The target is a DUF4375 domain-containing protein from Paenibacillus. Its site is a largely helical surface, rich in aromatic side chains and bordered by loops and charged residues. All structures and binding outcomes described here are computed, and none comes from an experiment.

Target sequence: MLTKIKEEELMYDNIAWICIMPFILKIQGKSMETKFDLYWKLNDGQRGLYMFYSYHNHTKSIFEFFWFAFYFMSEVRSWIGLKNGMSFFNEPEIINIYEELETLIESKYKSVDGTWLKASPSDIEKDKELFVSVNKLYIRYNTQVPHTIKEMNSYIRNHKEEFIEFE

Starting design, a 77-residue minibinder: MEEPNEAFFEAYLDYYLARYAKGKEFTEEHADILIDHFLFIMSRDFEEWLDEKGEEIAEKYGEEVVEKLRKVYEERQ

The two are predicted to dock like this:
């Protein structure tokens, strides 16, 4: 399955999003089983884009950065997919950020027997140490993301057959 | 069926609307972001959900919030 694009779109700064957007939009509002079925039909590079944008699109504030990371770790159990995707693109700096965020959240919300404690979006306002720690990661994340996107764009442009069909 | 992901979204919804809709102008960008989160987390139709929840949201945060959510969703279709 490849994304059909116009030739001029290849050089757009958002080509990585353009390549994965049709698949992400296709499964919006669908069950987790439907989302997994699509994911398994993607190739490794497409899976990396899918995971990256599935999380990144929900990081418009520190609260969403925190809350959706907790959701990925505790509810859908898919945080590893982010790290695997960025490993495919050879993006170690964002992997480090994902790992530090994971360690931080697990230390607070995952008990020793592997069960998840209840969290609230408001926890980040109420716990000053949590806020400071997450905010440092959020600043690093926002600084790093443009570089990661640029590298994914470069990979796509050099491996068009894995992502693209021209109209 | 009521699932943990619905509780997860509803906790976020209350937080989000309390922060951006109470005593402030609820913008199209606010609505668009909230709809993105709904479509990511929830596995049900947004308009059907809004029909069920609209009166509660309107009582807490105002009719204009519900109207804007519906308008922005329809524009995305």
């Amino acid at each position: 399955m490849l994304t059909k694009i116009k030739e001029e779109e290849l050089m757009y700064d958002n080509i990585a999003w353009i390549c994965i957007m049709p698949f992400i939009l296709k499964i919006q509002g669908k069950s987790m089983e439907t989302k997994f079925d699509l994911y398994w039909k993607l190739n490794d590079g497409q899976r990396g884009l899918y995971m990256f944008y599935s999380y990144h699109n929900h990081t418009k504030s520190i609260f969403e950065f925190f809350w959706f990371a907790f959701y990925f770790m505790s509810e859908v159990r898919s945080w590893i997919g982010l790290k695997n995707g960025m490993s495919f693109f050879n993006e170690p700096e964002i992997i480090n950020i994902y790992e530090e965020l994971e360690t931080l959240i697990e230390s607070k919300y995952k008990s020793v027997d592997g069960t998840w404690l209840k969290a609230s979006p408001s926890d980040i306002e109420k716990d000053k140490e949590l806020f400071v720690s997450v905010n440092k990661l959020y600043i690093r994340y926002n600084t790093q993301v443009p570089h990661t996107i640029k590298e994914m764009n470069s990979y796509i442009r050099n491996h068009k057959e894995e992502f693209i069909e021209f109209e | 069926m009521e699932e943990p992901n619905e509780a997860f979204f509803e906790a976020y919804l209350d937080y989000y609307l309390a922060r951006y809709a109470k005593g402030k102008e609820f913008t199209e960008e606010h609505a668009d972001i909230l709809i993105d989160h709904f479509l990511f987390i929830m596995s049900r139709d947004f308009e059907e959900w809004l029909d069920e929840k609209g009166e509660e949201i309107a009582e807490k945060y105002g009719e204009e919030v519900v109207e804007k959510l519906r308008k922005v969703y329809e524009e995305r279709q």

The starting binder meets the target through Phe8, Ala11, Tyr12, Tyr15 and Arg19 on its first helix, and Ile33, His37, Leu39, Phe40 and Ile41 on its second. Each candidate is made from, and compared with, the best design so far, called the working design.

Changing phenylalanine 8 to isoleucine and phenylalanine 40 to asparagine yields a binder predicted to grip the target far less firmly. Binder Phe8 originally rests against target Trp67, Phe70 and Tyr71, while binder Phe40 sits among target Ser54, His58, Phe68, Tyr71 and Phe72. The candidate cannot be placed reliably on the target. Removing rings from these aromatic surroundings is a plausible cause, but the edits cannot be judged separately.

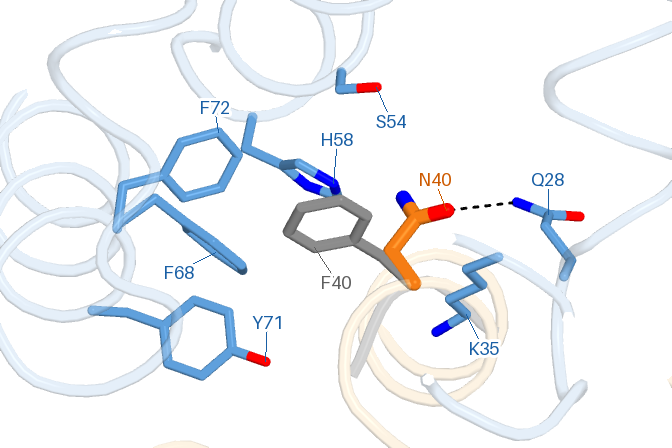
Phenylalanine 40 to asparagine, with the old side chain gray, the new one orange, and target Gln28, Lys35, Ser54, His58, Phe68, Tyr71 and Phe72 blue. Each close-up shows one of several predicted models, with close polar atoms joined by dashes; the text goes by what most predictions agree on, which may be fewer bonds.

The candidate with asparagine 5 to histidine and serine 43 to glycine is predicted to perform better than the working design. On the binder's first helix, Asn5 only grazes target Tyr71 and Glu75, whereas His5 makes a backbone hydrogen bond to that glutamate. Binder loop position 43 stays in marginal contact with target Gly29, Lys30 and Ser31. The new bond or glycine's backbone freedom could account for the gain, and both edits are carried forward.

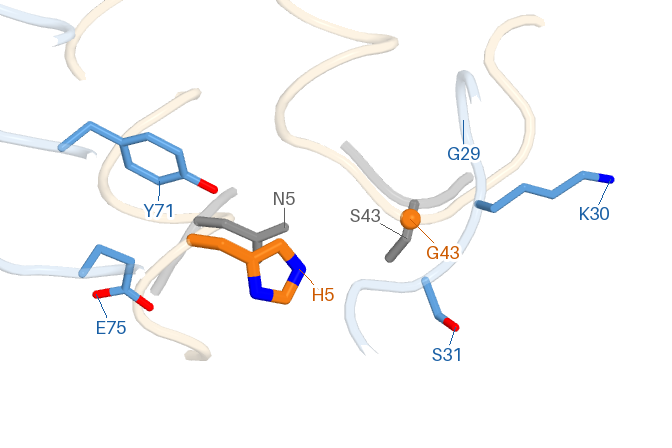
Asparagine 5 to histidine and serine 43 to glycine, with target Gly29, Lys30, Ser31, Tyr71 and Glu75.

For tyrosine 12 to asparagine with tyrosine 15 to methionine, the computed effect on binding is strongly unfavorable. Binder Tyr12 lies against target Phe63, Trp67 and Phe68 and hydrogen-bonds to Glu64. Binder Tyr15 covers target Phe63, Pro121 and Ser122 and hydrogen-bonds to Glu125. No dependable binding arrangement emerges for the candidate, which suggests that at least one of these rings supports the interface.

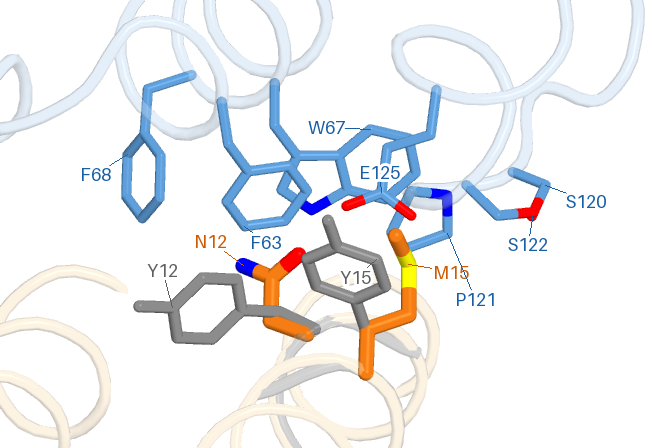
Tyrosine 12 to asparagine and tyrosine 15 to methionine, laid onto the earlier design's pose, with target residues including Phe63, Trp67, Pro121 and Glu125.

With aspartate 36 to glutamate and phenylalanine 40 to valine, predicted binding worsens sharply. Binder Asp36 only brushes target His58, whereas binder Phe40 nestles in the aromatic cluster and makes a backbone hydrogen bond to target Lys35. The candidate's position on the target is uncertain. Valine is hydrophobic but probably too short to replace the ring, although the edit at position 36 may also contribute.

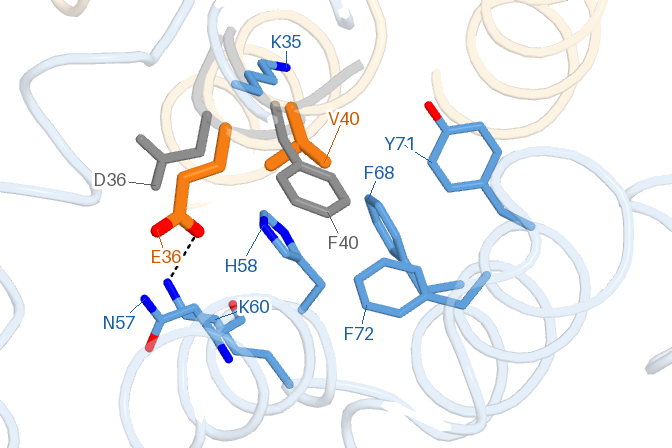
Aspartate 36 to glutamate and phenylalanine 40 to valine, with target residues including Lys35, His58, Phe68, Tyr71 and Phe72.

Once tyrosine 16 to histidine is introduced, the binder is expected to become weaker. Binder Tyr16, on the first helix, lightly touches target Glu64, and histidine keeps no lasting contact. Elsewhere, binder Asp36 gains a salt bridge with target Lys60, while binder His37 loses its hydrogen bond to target His58. This peripheral tyrosine may therefore influence how the second helix sits.

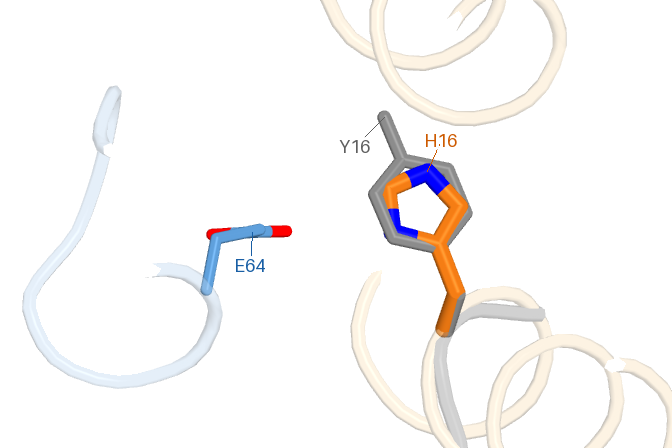
Tyrosine 16 to histidine, with target Glu64.

Editing methionine 42 to valine gives a candidate modelled as binding more loosely than the working design. Met42, in a binder loop, skims target Gly29 and Lys30, and valine reaches only the glycine. Binder His5 meanwhile gains packing against target Tyr71 and Glu75 and a hydrogen bond to the tyrosine. The contacts do not readily explain the decline.

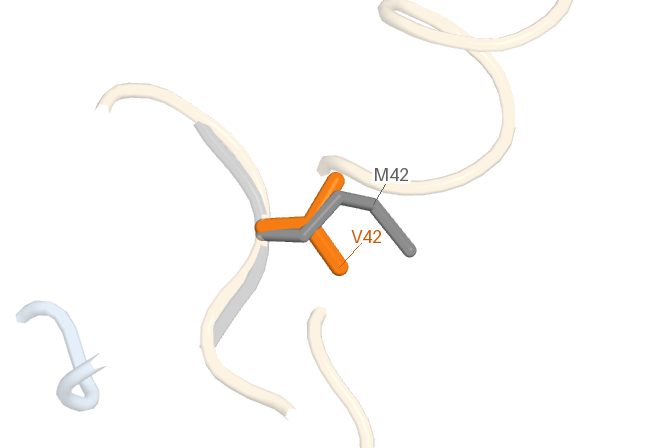
Methionine 42 to valine, with no target residue near enough to be drawn.

Changing alanine 11 to glutamine and leucine 39 to isoleucine yields a much less firm predicted grip. Binder Ala11 touches target Pro121. Binder Leu39 leans on target Gln28, and its backbone hydrogen-bonds to target Gly29 and Lys35. The candidate has no well-defined placement. Isoleucine branches close to the backbone and might disturb those bonds, or glutamine might fit poorly beside the proline.

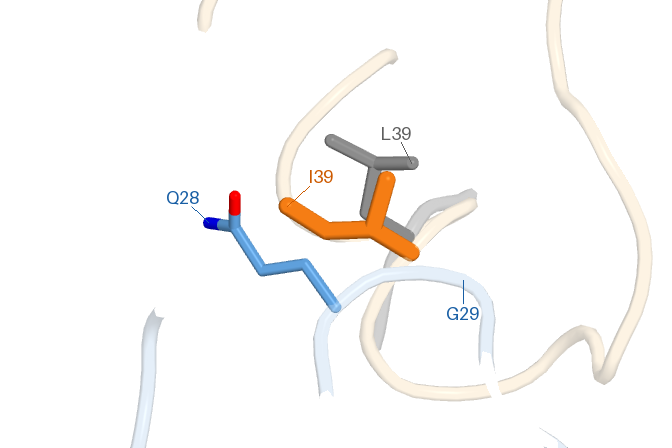
Leucine 39 to isoleucine, with target Gln28 and Gly29.

Against the target, the phenylalanine 8 to tyrosine form is predicted to perform worse. In the working design, Phe8 contacts target Trp67 and Tyr71. Tyrosine keeps these, adds target Phe70 and Glu75, and hydrogen-bonds to target Ser74, while binder His5 also gains packing. The added contacts do not account for the result, though the cost of stripping water from the hydroxyl may outweigh its new bond.

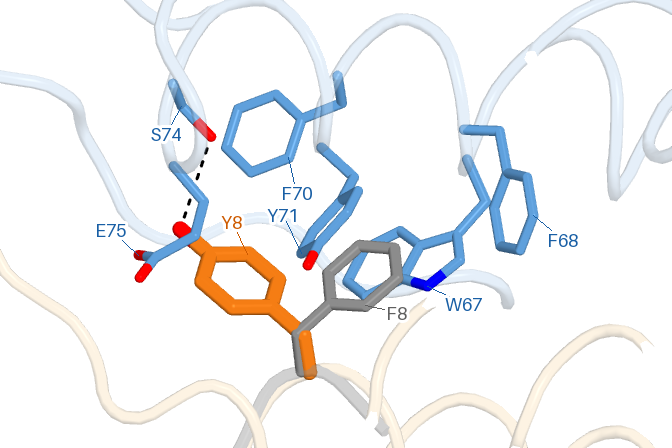
Phenylalanine 8 to tyrosine, with target Trp67, Phe68, Phe70, Tyr71, Ser74 and Glu75.

For phenylalanine 8 to methionine, the modelled effect is unfavorable for binding. Methionine also retains target Trp67 and Tyr71 and adds Phe70 and Glu75, and binder His5 gains packing against that glutamate. Again, broader contact brings no benefit. Taken with the tyrosine candidate, this suggests that the patch prefers a rigid, nonpolar ring to either a flexible chain or a ring bearing a hydroxyl.

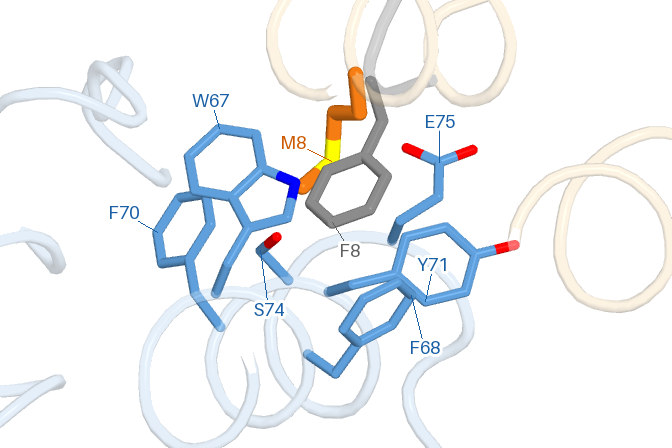
Phenylalanine 8 to methionine, with target Trp67, Phe68, Phe70, Tyr71, Ser74 and Glu75.

When the edit is arginine 19 to aspartate, computed binding worsens greatly. Arg19, on the binder's first helix, forms a salt bridge with target Glu125, whereas aspartate holds no stable contact. The likely reason is that a long, positive side chain gives way to a short, negative one, removing the attraction and perhaps repelling the glutamate.

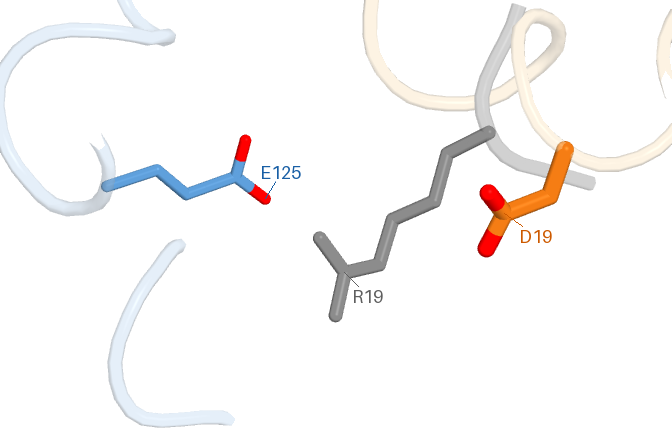
Arginine 19 to aspartate, with target Glu125.

Once leucine 39 to arginine is introduced, the design becomes a weaker binder in the prediction. Arginine preserves the packing against target Gln28 and the backbone pairing with target Gly29, but the backbone hydrogen bond to target Lys35 disappears. Binder Phe8 picks up target Phe70. The lost bond may explain the decline, as may a new positive charge near the target's lysines.

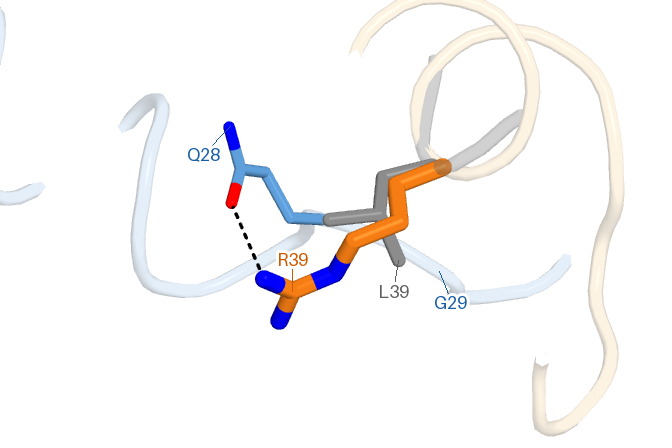
Leucine 39 to arginine, with target Gln28 and Gly29.

The arginine 44 to leucine candidate is expected to bind about on a par with the working design. Arg44, in a binder loop, shares a main-chain hydrogen bond with target Gly29, which leucine merely grazes. Binder His5 gains contact with target Tyr71, so the lost bond may be either minor or compensated. The edit is not kept.

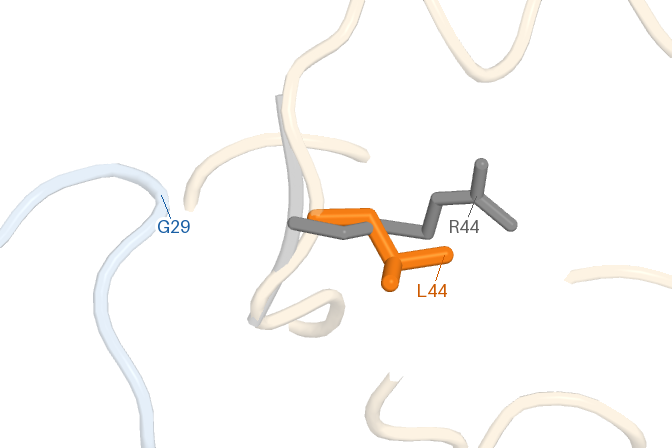
Arginine 44 to leucine, with target Gly29.

Changing tyrosine 15 to phenylalanine yields a binder predicted to grip the target more firmly. The ring still covers target Phe63, Pro121, Ser122 and Glu125, giving up only the hydrogen bond to the glutamate. Binder Phe8 gains a backbone hydrogen bond to target Trp67 and packing against target Phe70 and Glu75. The ring appears to be what matters, and dropping the hydroxyl may let the first helix settle better. This candidate becomes the working design.

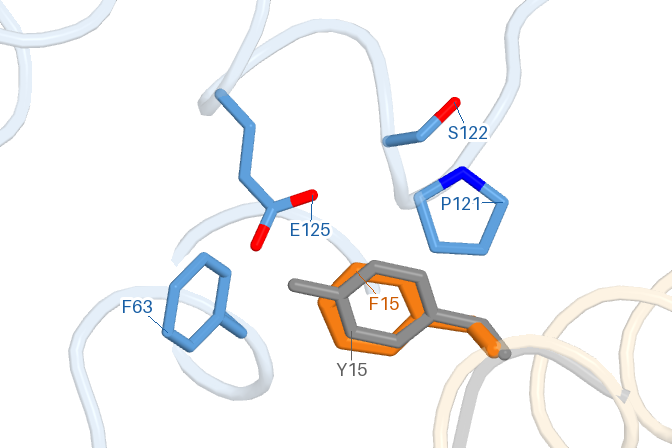
Tyrosine 15 to phenylalanine, with target Phe63, Pro121, Ser122 and Glu125.

The histidine 37 to asparagine form is computed to perform about as well as the working design. His37, on the binder's second helix, hydrogen-bonds to target His58 and lies against target His58, Glu64 and Phe68. Asparagine keeps the bond and the Phe68 contact, and binder Tyr12 gains contact with that same ring. A smaller polar side chain thus seems sufficient, but the working design retains histidine.

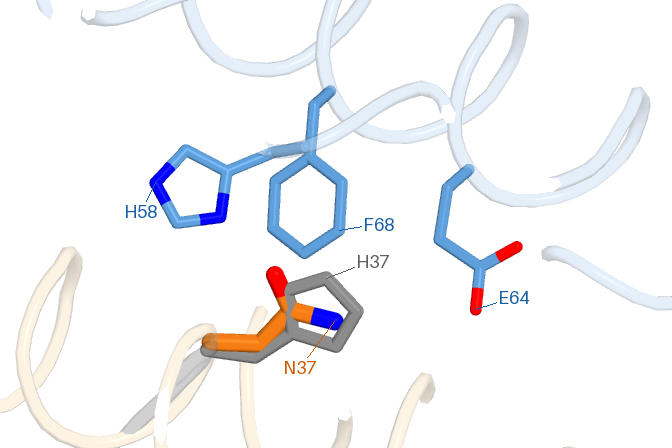
Histidine 37 to asparagine, with target His58, Glu64 and Phe68.

For tyrosine 12 to phenylalanine, the predicted effect is favorable for binding. The hydrogen bond to target Glu64 is lost, but the ring stays against target Glu64 and Trp67 and adds Phe63 and Pro121. Binder His37 now hydrogen-bonds to the glutamate, and binder His5 bonds to target Tyr71 and touches target Glu75. A nonpolar ring plausibly suits this hydrophobic patch, especially as the glutamate finds another partner. The edit is carried forward.

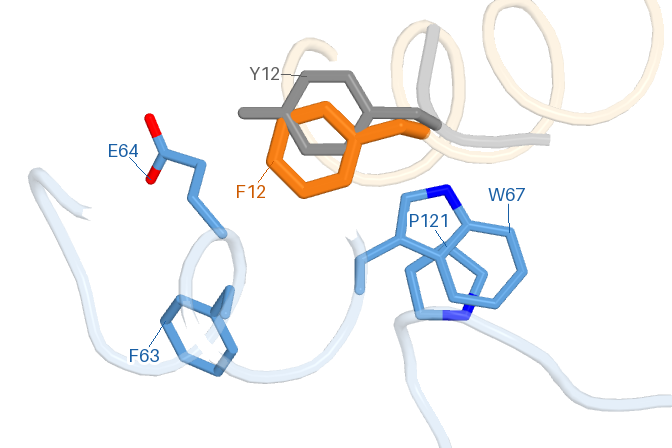
Tyrosine 12 to phenylalanine, with target Phe63, Glu64, Trp67 and Pro121.

With phenylalanine 40 to arginine and methionine 42 to arginine, modelled binding worsens severely. Binder Phe40 is surrounded by target Ser54, His58, Phe68, Tyr71 and Phe72, while binder Met42 sits at the edge near target Gly29 and Lys30. No reliable complex is predicted for the candidate. Putting a charge in the aromatic cluster, near target Lys35, is probably costly, although neither edit is isolated.

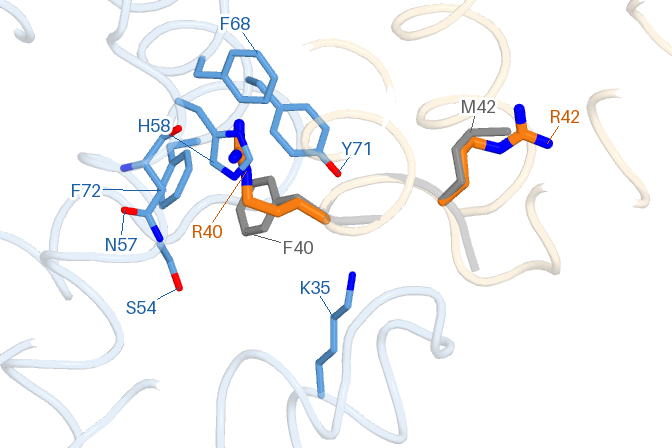
Phenylalanine 40 to arginine and methionine 42 to arginine, laid onto the earlier design's pose, with target residues including Lys35, His58, Phe68, Tyr71 and Phe72.

Once alanine 11 to arginine and isoleucine 33 to asparagine are introduced, the binder is predicted to become tighter. Where binder Ala11 touches only target Pro121, arginine extends along target Trp67 and Lys118 and hydrogen-bonds to the backbone of target Ala119. Binder position 33 trades packing against target Lys60 for a hydrogen bond to target Glu64. Either edit could supply the gain, and both are kept.

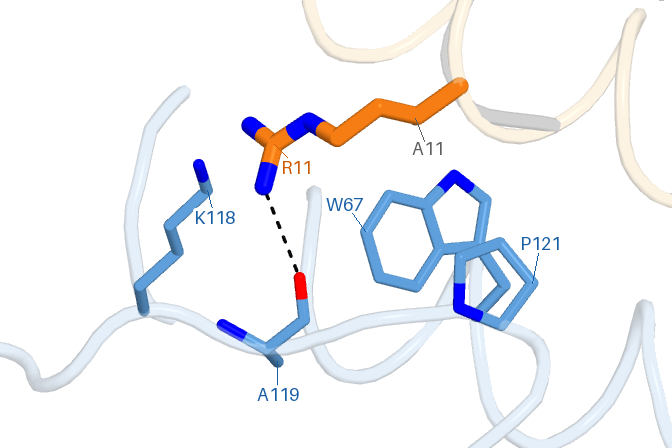
Alanine 11 to arginine, with target Trp67, Lys118, Ala119 and Pro121.

This last candidate is the best overall, with a confidently modelled interface and far better predicted binding than the start. It differs from the starting binder by His5, Arg11, Phe12, Phe15, Asn33 and Gly43.

Final sequence: MEEPHEAFFERFLDFYLARYAKGKEFTEEHADNLIDHFLFIMGRDFEEWLDEKGEEIAEKYGEEVVEKLRKVYEERQ

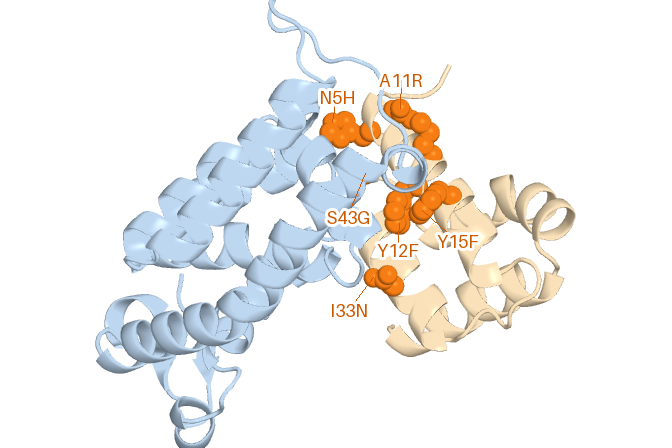
The whole final complex, with the target pale blue, the binder pale orange and the side chains that differ from the start as orange spheres.

The predictions favor a binder that meets this target's aromatic surface with nonpolar rings. Phenylalanine is preferred over tyrosine at binder positions 8, 12 and 15, even though tyrosine offers a hydrogen bond at each. Binder Phe40, alongside the unedited Ile41, appears to anchor the second helix on target Phe68 and Tyr71, although its replacements are only seen in paired edits.

Around this core, the predictions favor arginine at binder position 19 opposite target Glu125, histidine or asparagine at 37 to bond with target His58, and leucine at 39 with its backbone bonds intact. Binder His5 with Gly43, and Arg11 with Asn33, are favored as pairs. The predictions argue against a negative charge at binder position 19, against exchanging the core rings for small, flexible or charged side chains, and against assuming that lightly contacting residues such as binder Tyr16 and Met42 are free to change.